User: The target is a helix-turn-helix transcriptional regulator from Cytobacillus, and the binder is a nanobody.
Target sequence: MGDNVYGNTGVNLKVLRLKNGLTQKEVAAATGLSHRTISNLENNKNFPQRGNLAKLAKLYGVTVEEITEANRKVEAPLE
Starting nanobody, the first parent sequence: EVQLVESGGGVVQPGGSLRLSCVASRIIFSLHNMAWYRQTPGNQRDWLATISKWGDAFYADSVKGRFTVSRDNAKNTVYLQMNSLRPEDTALYYCRDQTTGYWGQGTLVTVSS

Folding the sequences together gives this model.
Amino acid sequence: MGDNVYGNTGVNLKVLRLKNGLTQKEVAAATGLSHRTISNLENNKNFPQRGNLAKLAKLYGVTVEEITEANRKVEAPLE
Amino acid sequence: EVQLVESGGGVVQPGGSLRLSCVASRIIFSLHNMAWYRQTPGNQRDWLATISKWGDAFYADSVKGRFTVSRDNAKNTVYLQMNSLRPEDTALYYCRDQTTGYWGQGTLVTVSS
């Protein structure tokens, strides 16, 4: 099995941030996570701890499961 | 398409308070995340606050502790309560539907002596 252990979590986080019109620094301010943590999660450089995902999920208005699912609905599609 | 109409802007003295409203239509409002931004001439819009469809509120550092975002799903309305206003809060304030990316037209807030 050659699958990325992170799945699409990093991509989903980046898409959600951009959909919400937020910079990484703004997400850090909103959640209390460091800017480096946000960047690393979006680039799949950190293992996605559920506590950190929960904070991001609340900010973006999605469930943690929506963040971790590959290419599935990550909140409603853009209209 | 989404329609967002902001109101409640005006002129206020430093230290004063204002409450902005944004009424949304043509959406199922309870399913949408909403936010407030502001813009001064020649600058990009700055994010201020977000309220998720579940009522969780988040703030930029510049307004944390002074501004409160809230929503009333029965009235399709999101609010921004602005307290302890400062001259640097003078700006055009926009409501945004974070779920669709649509913007309101803005309401002007002027904080001056």
Everything here, structures and binding effects alike, is computed; no experimental measurement stands behind it. Residues are counted straight along each chain, not by an antibody scheme. Round 1 makes two changes to the nanobody: Ala57Pro in CDR2 and Gln98Ile in CDR3. What do the old residues do, and what happens?

Advisor: Ala57 has no steady contact with the target. Gln98 packs against target Asn20, and its side chain hydrogen-bonds to that residue's backbone. Together the changes are predicted to leave binding about the same, so the parent sequence stays. Ile98 still packs on target Asn20 but cannot replace the hydrogen bond, because its side chain is purely hydrocarbon. Pro57 touches nothing steadily. With two changes made at once, a loss at one position could be hiding a gain at the other.

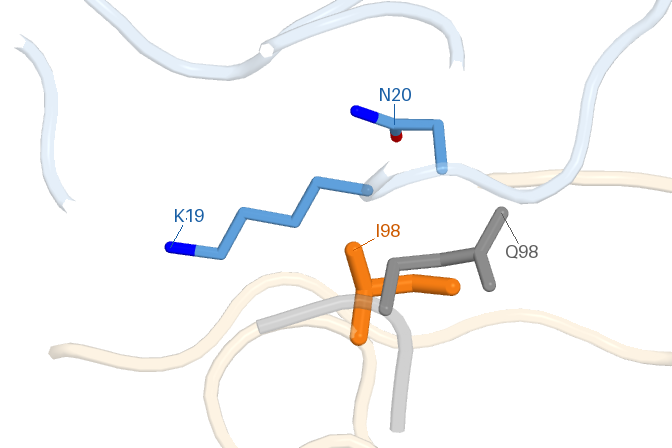
Gln98Ile beside target Lys19 and Asn20, with the old side chain in gray, the new one in orange and the target's residues in blue. Here and below, any dashes link polar atoms that lie close in one sampled model; the description keeps to bonds found in a majority of the models.

User: Round 2 tries Gln98Lys alone, on that same parent sequence. Does a long, charged side chain suit this spot?

Advisor: The residue being replaced is the same Gln98, with its packing and hydrogen bond at target Asn20. Lys98 is predicted to weaken binding, and the parent sequence is kept. The model does not settle on a position for the new side chain, so its contacts can't be read. A plausible reason is charge: target Lys19 is close by, and two positive groups repel.

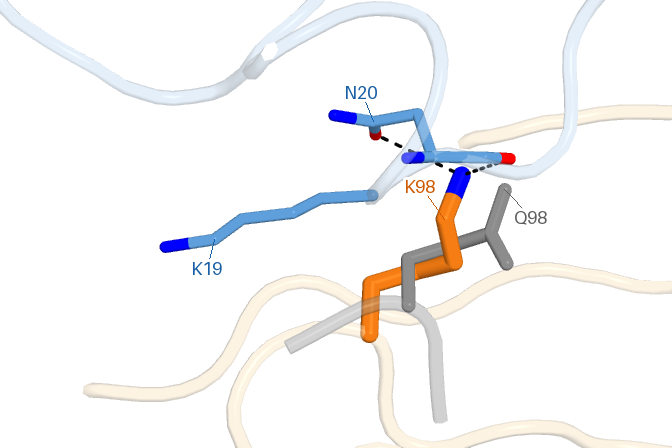
Gln98Lys, drawn with target Lys19 and Asn20.

User: Round 3 moves to the other side of the interface, with Trp54Tyr in CDR2 and Thr100Ser in CDR3. What is at stake?

Advisor: Trp54 lies against a loop of the target, packing on Gly61, Val62 and Thr63. Thr100 makes no steady contact. The pair is predicted to weaken binding, so neither change is carried forward. Neither new side chain is placed reliably. Tyrosine is aromatic but smaller than tryptophan, so it may cover less of the loop, though this round cannot separate its effect from that of Ser100.

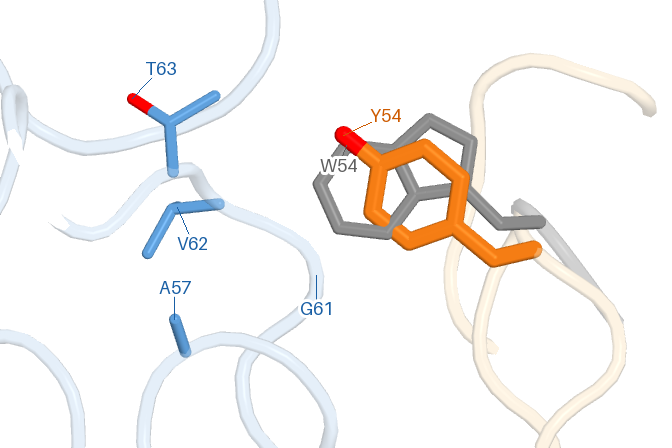
Trp54Tyr near target Ala57, Gly61, Val62 and Thr63.

User: Round 4 returns to CDR3 with Gln98Tyr. Could an aromatic ring work over target Asn20?

Advisor: Gln98 again gives up its packing and its hydrogen bond to the backbone of target Asn20. This time binding is predicted to weaken by a large margin, and the parent sequence stands. The ring has no dependable position in the model. Tyrosine can form hydrogen bonds too, so lost polarity is not the obvious explanation; its bulk may simply fit poorly where glutamine sat.

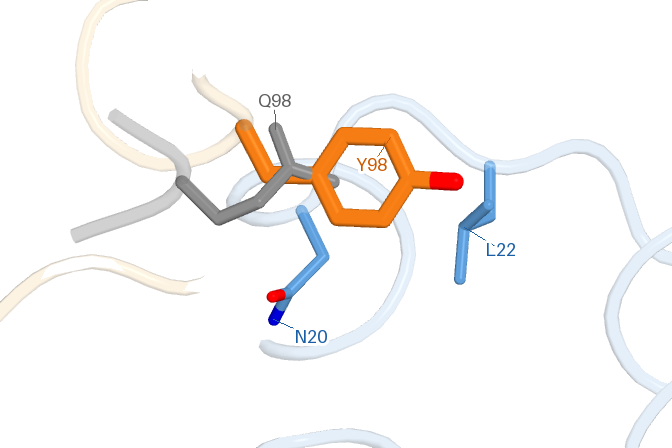
Gln98Tyr with target Asn20 and Leu22.

User: Round 5 pairs two CDR2 changes, Ser52Gly and Asp56Asn. Both look small. What are those residues near?

Advisor: Ser52 lightly touches target Lys58 and Gly61, and Asp56 lightly touches target Lys58. Small as they look, the changes are predicted to weaken binding greatly, and both are dropped. The new contacts are too uncertain to describe. One likely factor is charge, since Asp56Asn removes a negative group next to a positively charged lysine. Ser52Gly also strips away a side chain, and the two effects are not separated.

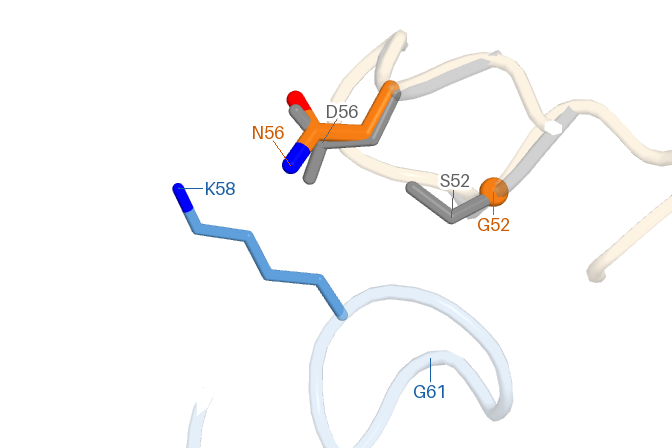
Ser52Gly and Asp56Asn laid onto the parent's pose, near target Lys58 and Gly61.

User: Round 6 is Lys53Val, also in CDR2. Is that lysine doing anything?

Advisor: Only a little that can be seen: Lys53 brushes target Gly61. Even so, valine here is predicted to weaken binding strongly, and the parent sequence remains as it was. Val53 has no reliable placement. Valine is shorter and uncharged, so it may lose a polar reach that lysine provides, but the faint starting contact does not account for so large a drop.

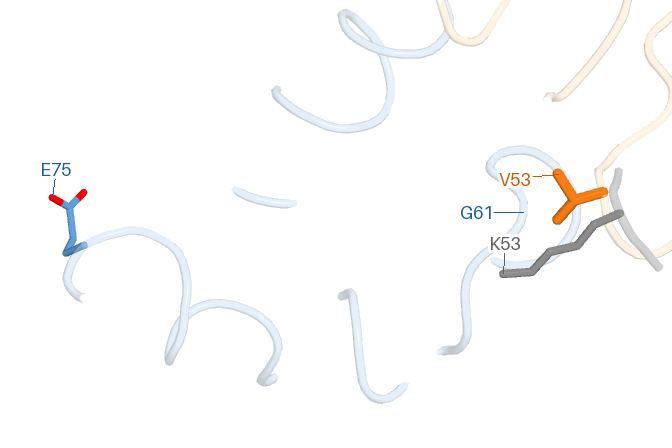
Lys53Val with target Gly61 and Glu75.

User: Round 7 combines Ser52Asn with Ala57Pro, so the proline from round 1 returns with a different partner. What does the prediction say?

Advisor: Before the changes, Ser52 makes only light contact with target Lys58 and Gly61, and Ala57 makes none that is steady. Binding is predicted to strengthen by a large margin, so both changes enter the new parent sequence. Asn52 now hydrogen-bonds through its side chain to the backbone of target Lys58. Around it, Asn33 gains a hydrogen bond to target Asn20, Lys53 gains one to the backbone of target Gly61, and Asp56 forms a salt bridge with target Lys58. Tyr37 gives up its bond to the backbone of target Asn20, and Arg96 its bond to that of target Lys19. Asparagine's longer polar side chain probably helps, but Pro57, still without a steady contact, may contribute as well, and the pair cannot be split.

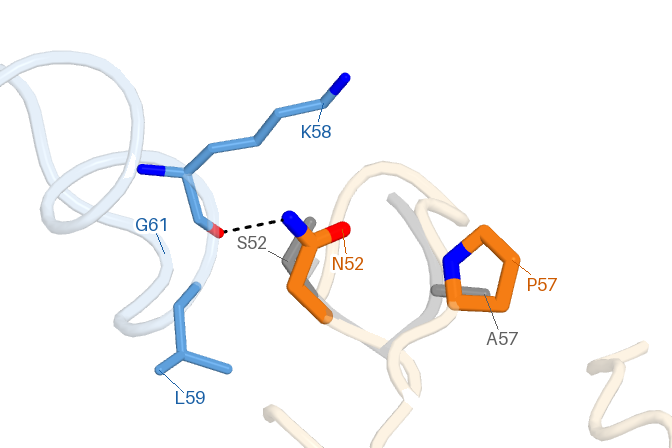
Ser52Asn and Ala57Pro near target Lys58, Leu59 and Gly61.

User: On this new parent sequence, round 8 makes Phe58Arg in CDR2 and Thr99Phe in CDR3. What does Phe58 hold on to?

Advisor: Phe58 packs on target Ala30, Lys58 and Leu59, while Thr99 only grazes target Lys19. The two changes are predicted to weaken binding severely, and the parent sequence is unchanged. Neither new residue is confidently positioned. Arginine would put a positive charge beside target Lys58 in place of a greasy ring, which is a likely problem, although Phe99 may also play a part.

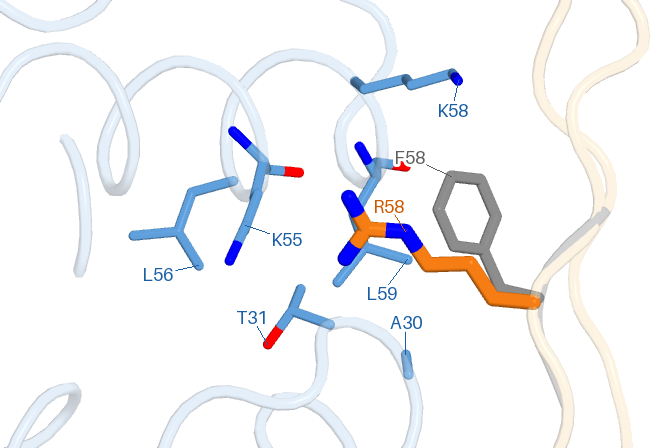
Phe58Arg laid onto the parent's pose, with target Ala30, Thr31, Lys55, Leu56, Lys58 and Leu59.

User: Round 9 keeps position 58 greasy with Phe58Leu and adds Thr99Glu. Is a hydrophobic side chain enough?

Advisor: The residues replaced are the same two: Phe58 on target Ala30, Lys58 and Leu59, and Thr99 at the edge of target Lys19. Again the pair is predicted to weaken binding by a wide margin, so it goes no further. The model is unsure of both new side chains. Leucine is smaller than phenylalanine and has no ring, which may leave the patch poorly filled, but Glu99 is a second suspect until Leu58 is seen alone.

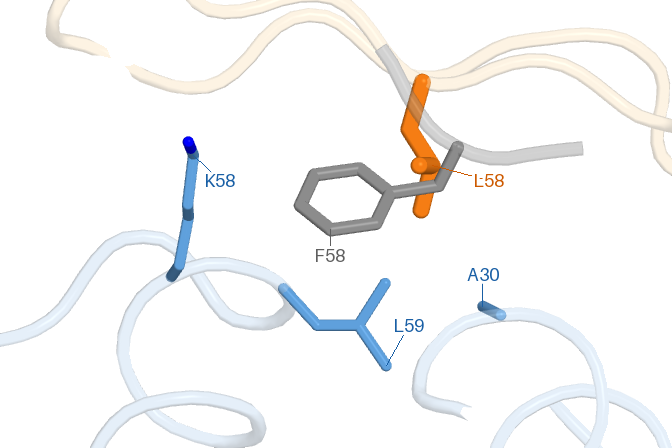
Phe58Leu beside target Ala30, Lys58 and Leu59.

User: Round 10 is a single change in CDR3, Gly101Arg. Is there room to add a contact there?

Advisor: Gly101 has no steady contact to lose. Arg101 does gain one, packing on target Lys19, yet binding is predicted to weaken greatly and the parent sequence holds. The new contact brings two positively charged side chains together, which is probably unfavorable. An added contact is not automatically a helpful one.

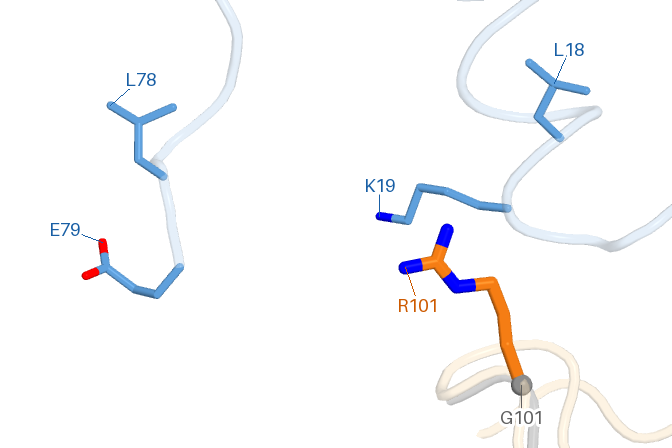
Gly101Arg near target Leu18, Lys19, Leu78 and Glu79.

User: Round 11 changes Thr50Leu, at the start of CDR2. What surrounds it?

Advisor: Thr50 lightly touches target Leu59. Leucine is predicted to strengthen binding, a clear gain though smaller than that of round 7, and it joins the parent sequence. Leu50 makes light contact with target Asn20, Leu22 and Leu59. In exchange, the Asp56 salt bridge with target Lys58 disappears, as does Arg96's hydrogen bond to the backbone of target Asn20. A greasy side chain near two target leucines is a reasonable explanation for the gain.

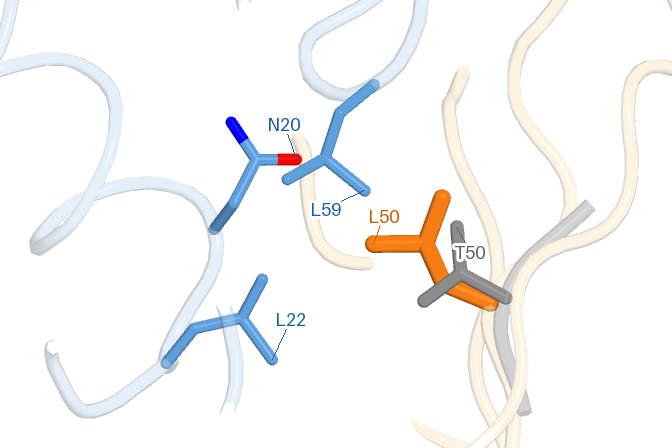
Thr50Leu with target Asn20, Leu22 and Leu59.

User: With Leu50 in place, round 12 tests Gln98Ile by itself. In round 1 it came with Pro57; what about now?

Advisor: Gln98 still packs on target Asn20 and hydrogen-bonds to its backbone. On this parent sequence, the isoleucine is predicted to weaken binding strongly, so Gln98 stays. Ile98 keeps the packing and loses the hydrogen bond, the likeliest cause. Other bonds shift too: Asn33 loses target Asn20, Lys53 loses the backbone of target Gly61, and Tyr37 swaps the backbone of target Gly21 for that of target Asn20.

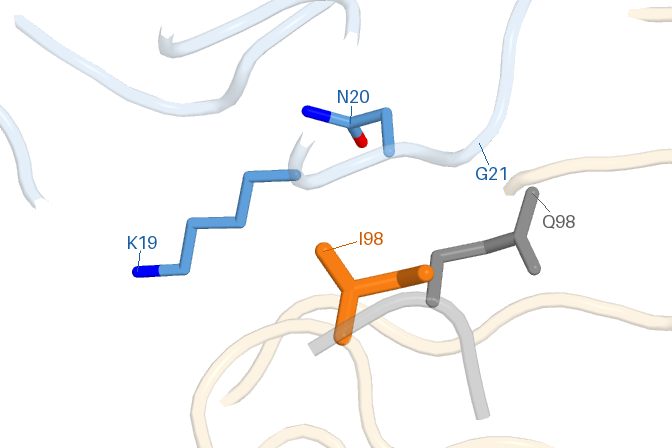
Gln98Ile in the Leu50 background, with target Lys19, Asn20 and Gly21.

User: Round 13 is Tyr59Glu in CDR2. What is the tyrosine next to?

Advisor: Tyr59 sits lightly against target Ala29 and Ala30. Glutamate is predicted to weaken binding by a large margin, and the parent sequence is retained. Glu59 just reaches target Ala29, and nearby Lys64 loses its hydrogen bond to that residue's backbone. Leu50 packs more firmly on target Leu59, evidently without making up the loss. A charged group is a poor match for alanines, which may be the reason.

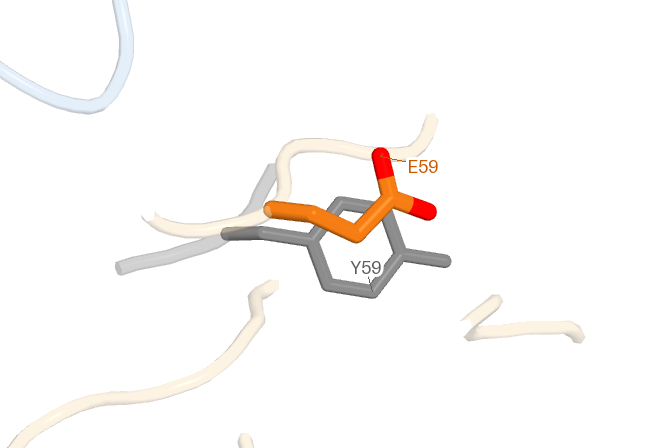
Tyr59Glu, with no target residue close enough to be drawn.

User: Round 14 changes Arg96Tyr in CDR3. Does the arginine matter now that its hydrogen bonds are gone?

Advisor: Arg96 still lightly touches target Lys19, Asn20 and Gly21. The prediction is that tyrosine weakens binding greatly, so Arg96 is kept. Tyr96 retains light contact with target Lys19 and Asn20, and Leu50 again packs on target Leu59. These contacts do not explain the size of the loss; the change from a flexible charged chain to a rigid ring is only a possible cause.

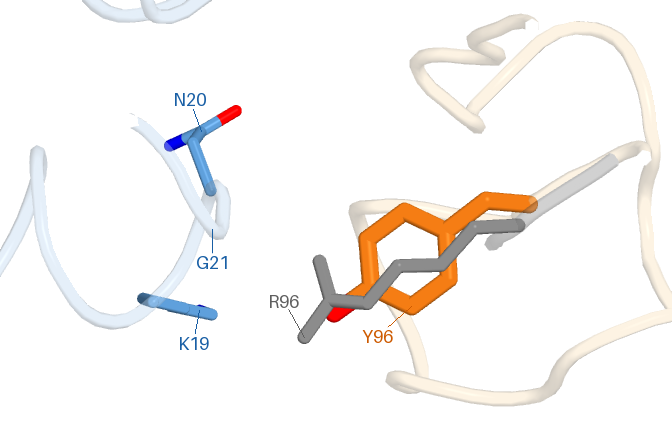
Arg96Tyr near target Lys19, Asn20 and Gly21.

User: Round 15 makes Phe58Leu alone. Does that settle the question left by round 9?

Advisor: Phe58 has the same packing as before, on target Ala30, Lys58 and Leu59. By itself, leucine is predicted to weaken binding severely, and the parent sequence does not change. So Leu58 is harmful without any help from position 99, at least in this background. Its placement is uncertain, but the smaller size and missing ring remain the natural explanation.

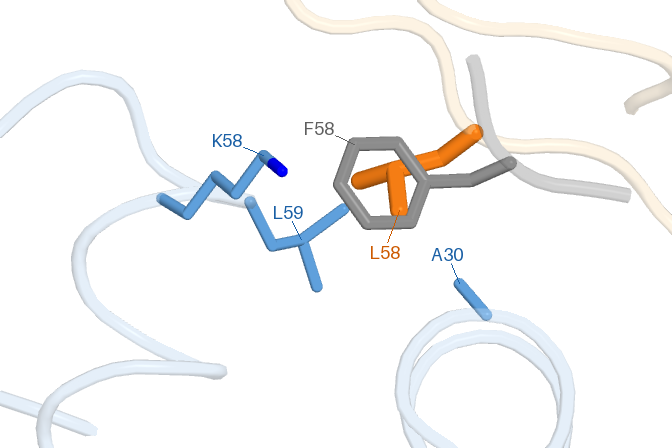
Phe58Leu as a single change, with target Ala30, Lys58 and Leu59.

User: Round 16 joins Tyr59Phe to Gln98Ile. Can the gentler change at 59 alter the picture at 98?

Advisor: Tyr59 lightly touches target Ala29 and Ala30; Gln98 has its packing and hydrogen bond at target Asn20. Together the changes are predicted to weaken binding strongly, and neither is adopted. Phe59 keeps the light alanine contacts, while Ile98 keeps only its packing. The surrounding hydrogen bonds shift just as in round 12. Since Ile98 alone already costs a great deal there, this result says little about Phe59.

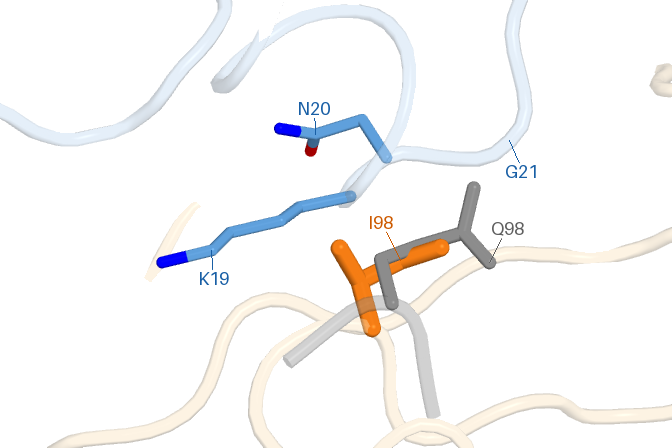
Gln98Ile from the pair with Tyr59Phe, near target Lys19, Asn20 and Gly21.

User: Round 17 offers another greasy option, Gln98Leu. Is its shape any better?

Advisor: Once more, Gln98's packing and hydrogen bond at target Asn20 are at stake. Leucine, too, is predicted to weaken binding by a wide margin, leaving the parent sequence in place. Leu98 packs on target Asn20 without the hydrogen bond, and Tyr37 loses its own bond to the backbone of target Gly21. Leu50 packs on target Leu59, but that does not rescue the design. As with isoleucine, the missing polar group is the probable reason.

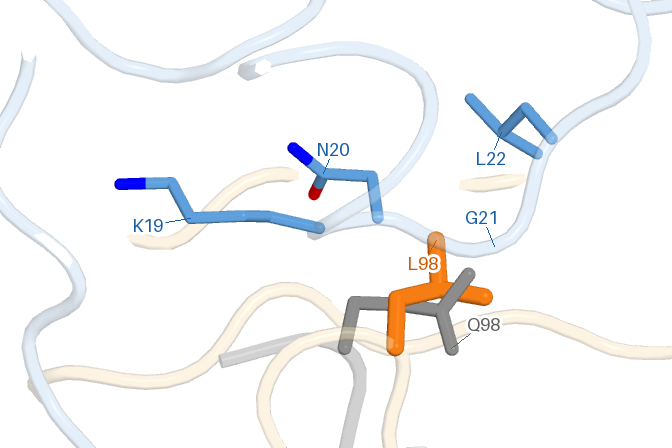
Gln98Leu with target Lys19, Asn20, Gly21 and Leu22.

User: Round 18 changes Asn52Tyr in CDR2 and Thr99Pro in CDR3. What would be given up?

Advisor: Asn52 hydrogen-bonds to the backbone of target Lys58, and Thr99 barely meets target Lys19. The combination is predicted to weaken binding greatly, so the parent sequence is not replaced. Neither new residue is placed with any certainty. Tyrosine is much larger than asparagine and may not fit where that bond forms, but Pro99 cannot be ruled out as a contributor.

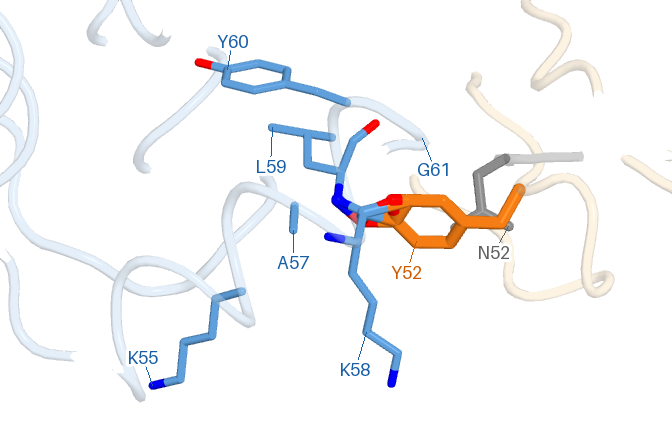
Asn52Tyr near target Lys55, Ala57, Lys58, Leu59, Tyr60 and Gly61.

User: Which sequence is best overall, then?

Advisor: It is the parent sequence set in round 11, carrying Thr50Leu, Ser52Asn and Ala57Pro. It is predicted to bind far more strongly than the start, with moderate confidence in the modelled interface.
Final nanobody: EVQLVESGGGVVQPGGSLRLSCVASRIIFSLHNMAWYRQTPGNQRDWLALINKWGDPFYADSVKGRFTVSRDNAKNTVYLQMNSLRPEDTALYYCRDQTTGYWGQGTLVTVSS

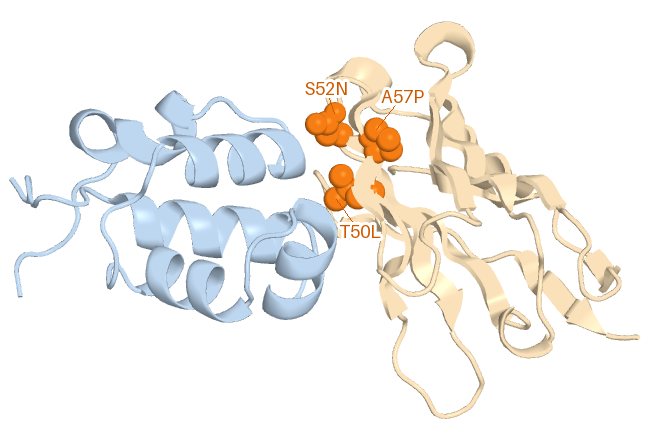
The whole modelled complex, with the target in pale blue, the nanobody in pale orange and the three changed side chains as orange spheres.

User: What does this target want from a binder?

Advisor: The predictions favor a large aromatic at 58, packed on target Ala30, Lys58 and Leu59; leucine fails there even alone, and arginine fails alongside another change. They favor glutamine at 98, able both to pack on target Asn20 and to hydrogen-bond to its backbone. Lysine, tyrosine and leucine all do worse, and isoleucine is tolerated only once, beside Pro57 in the starting background.

In CDR2, a modest polar side chain at 52 looks useful for reaching the backbone of target Lys58, though Asn52's gain is shared with Pro57. Leucine at 50 suits the neighborhood of target Leu22 and Leu59. Lys53 is worth keeping, as are Trp54 and Asp56, with more doubt because those two were changed only in pairs. Tyr59 should not become glutamate, and Arg96 should not become tyrosine. Asn33, Tyr37, Trp47 and Lys64 also contribute modelled contacts, but no change tests them.

What to avoid is extra positive charge near target Lys19, as with Lys98 and Arg101, and greasy replacements that pack well but abandon a hydrogen bond. Position 99 stays unresolved, because it never changes alone.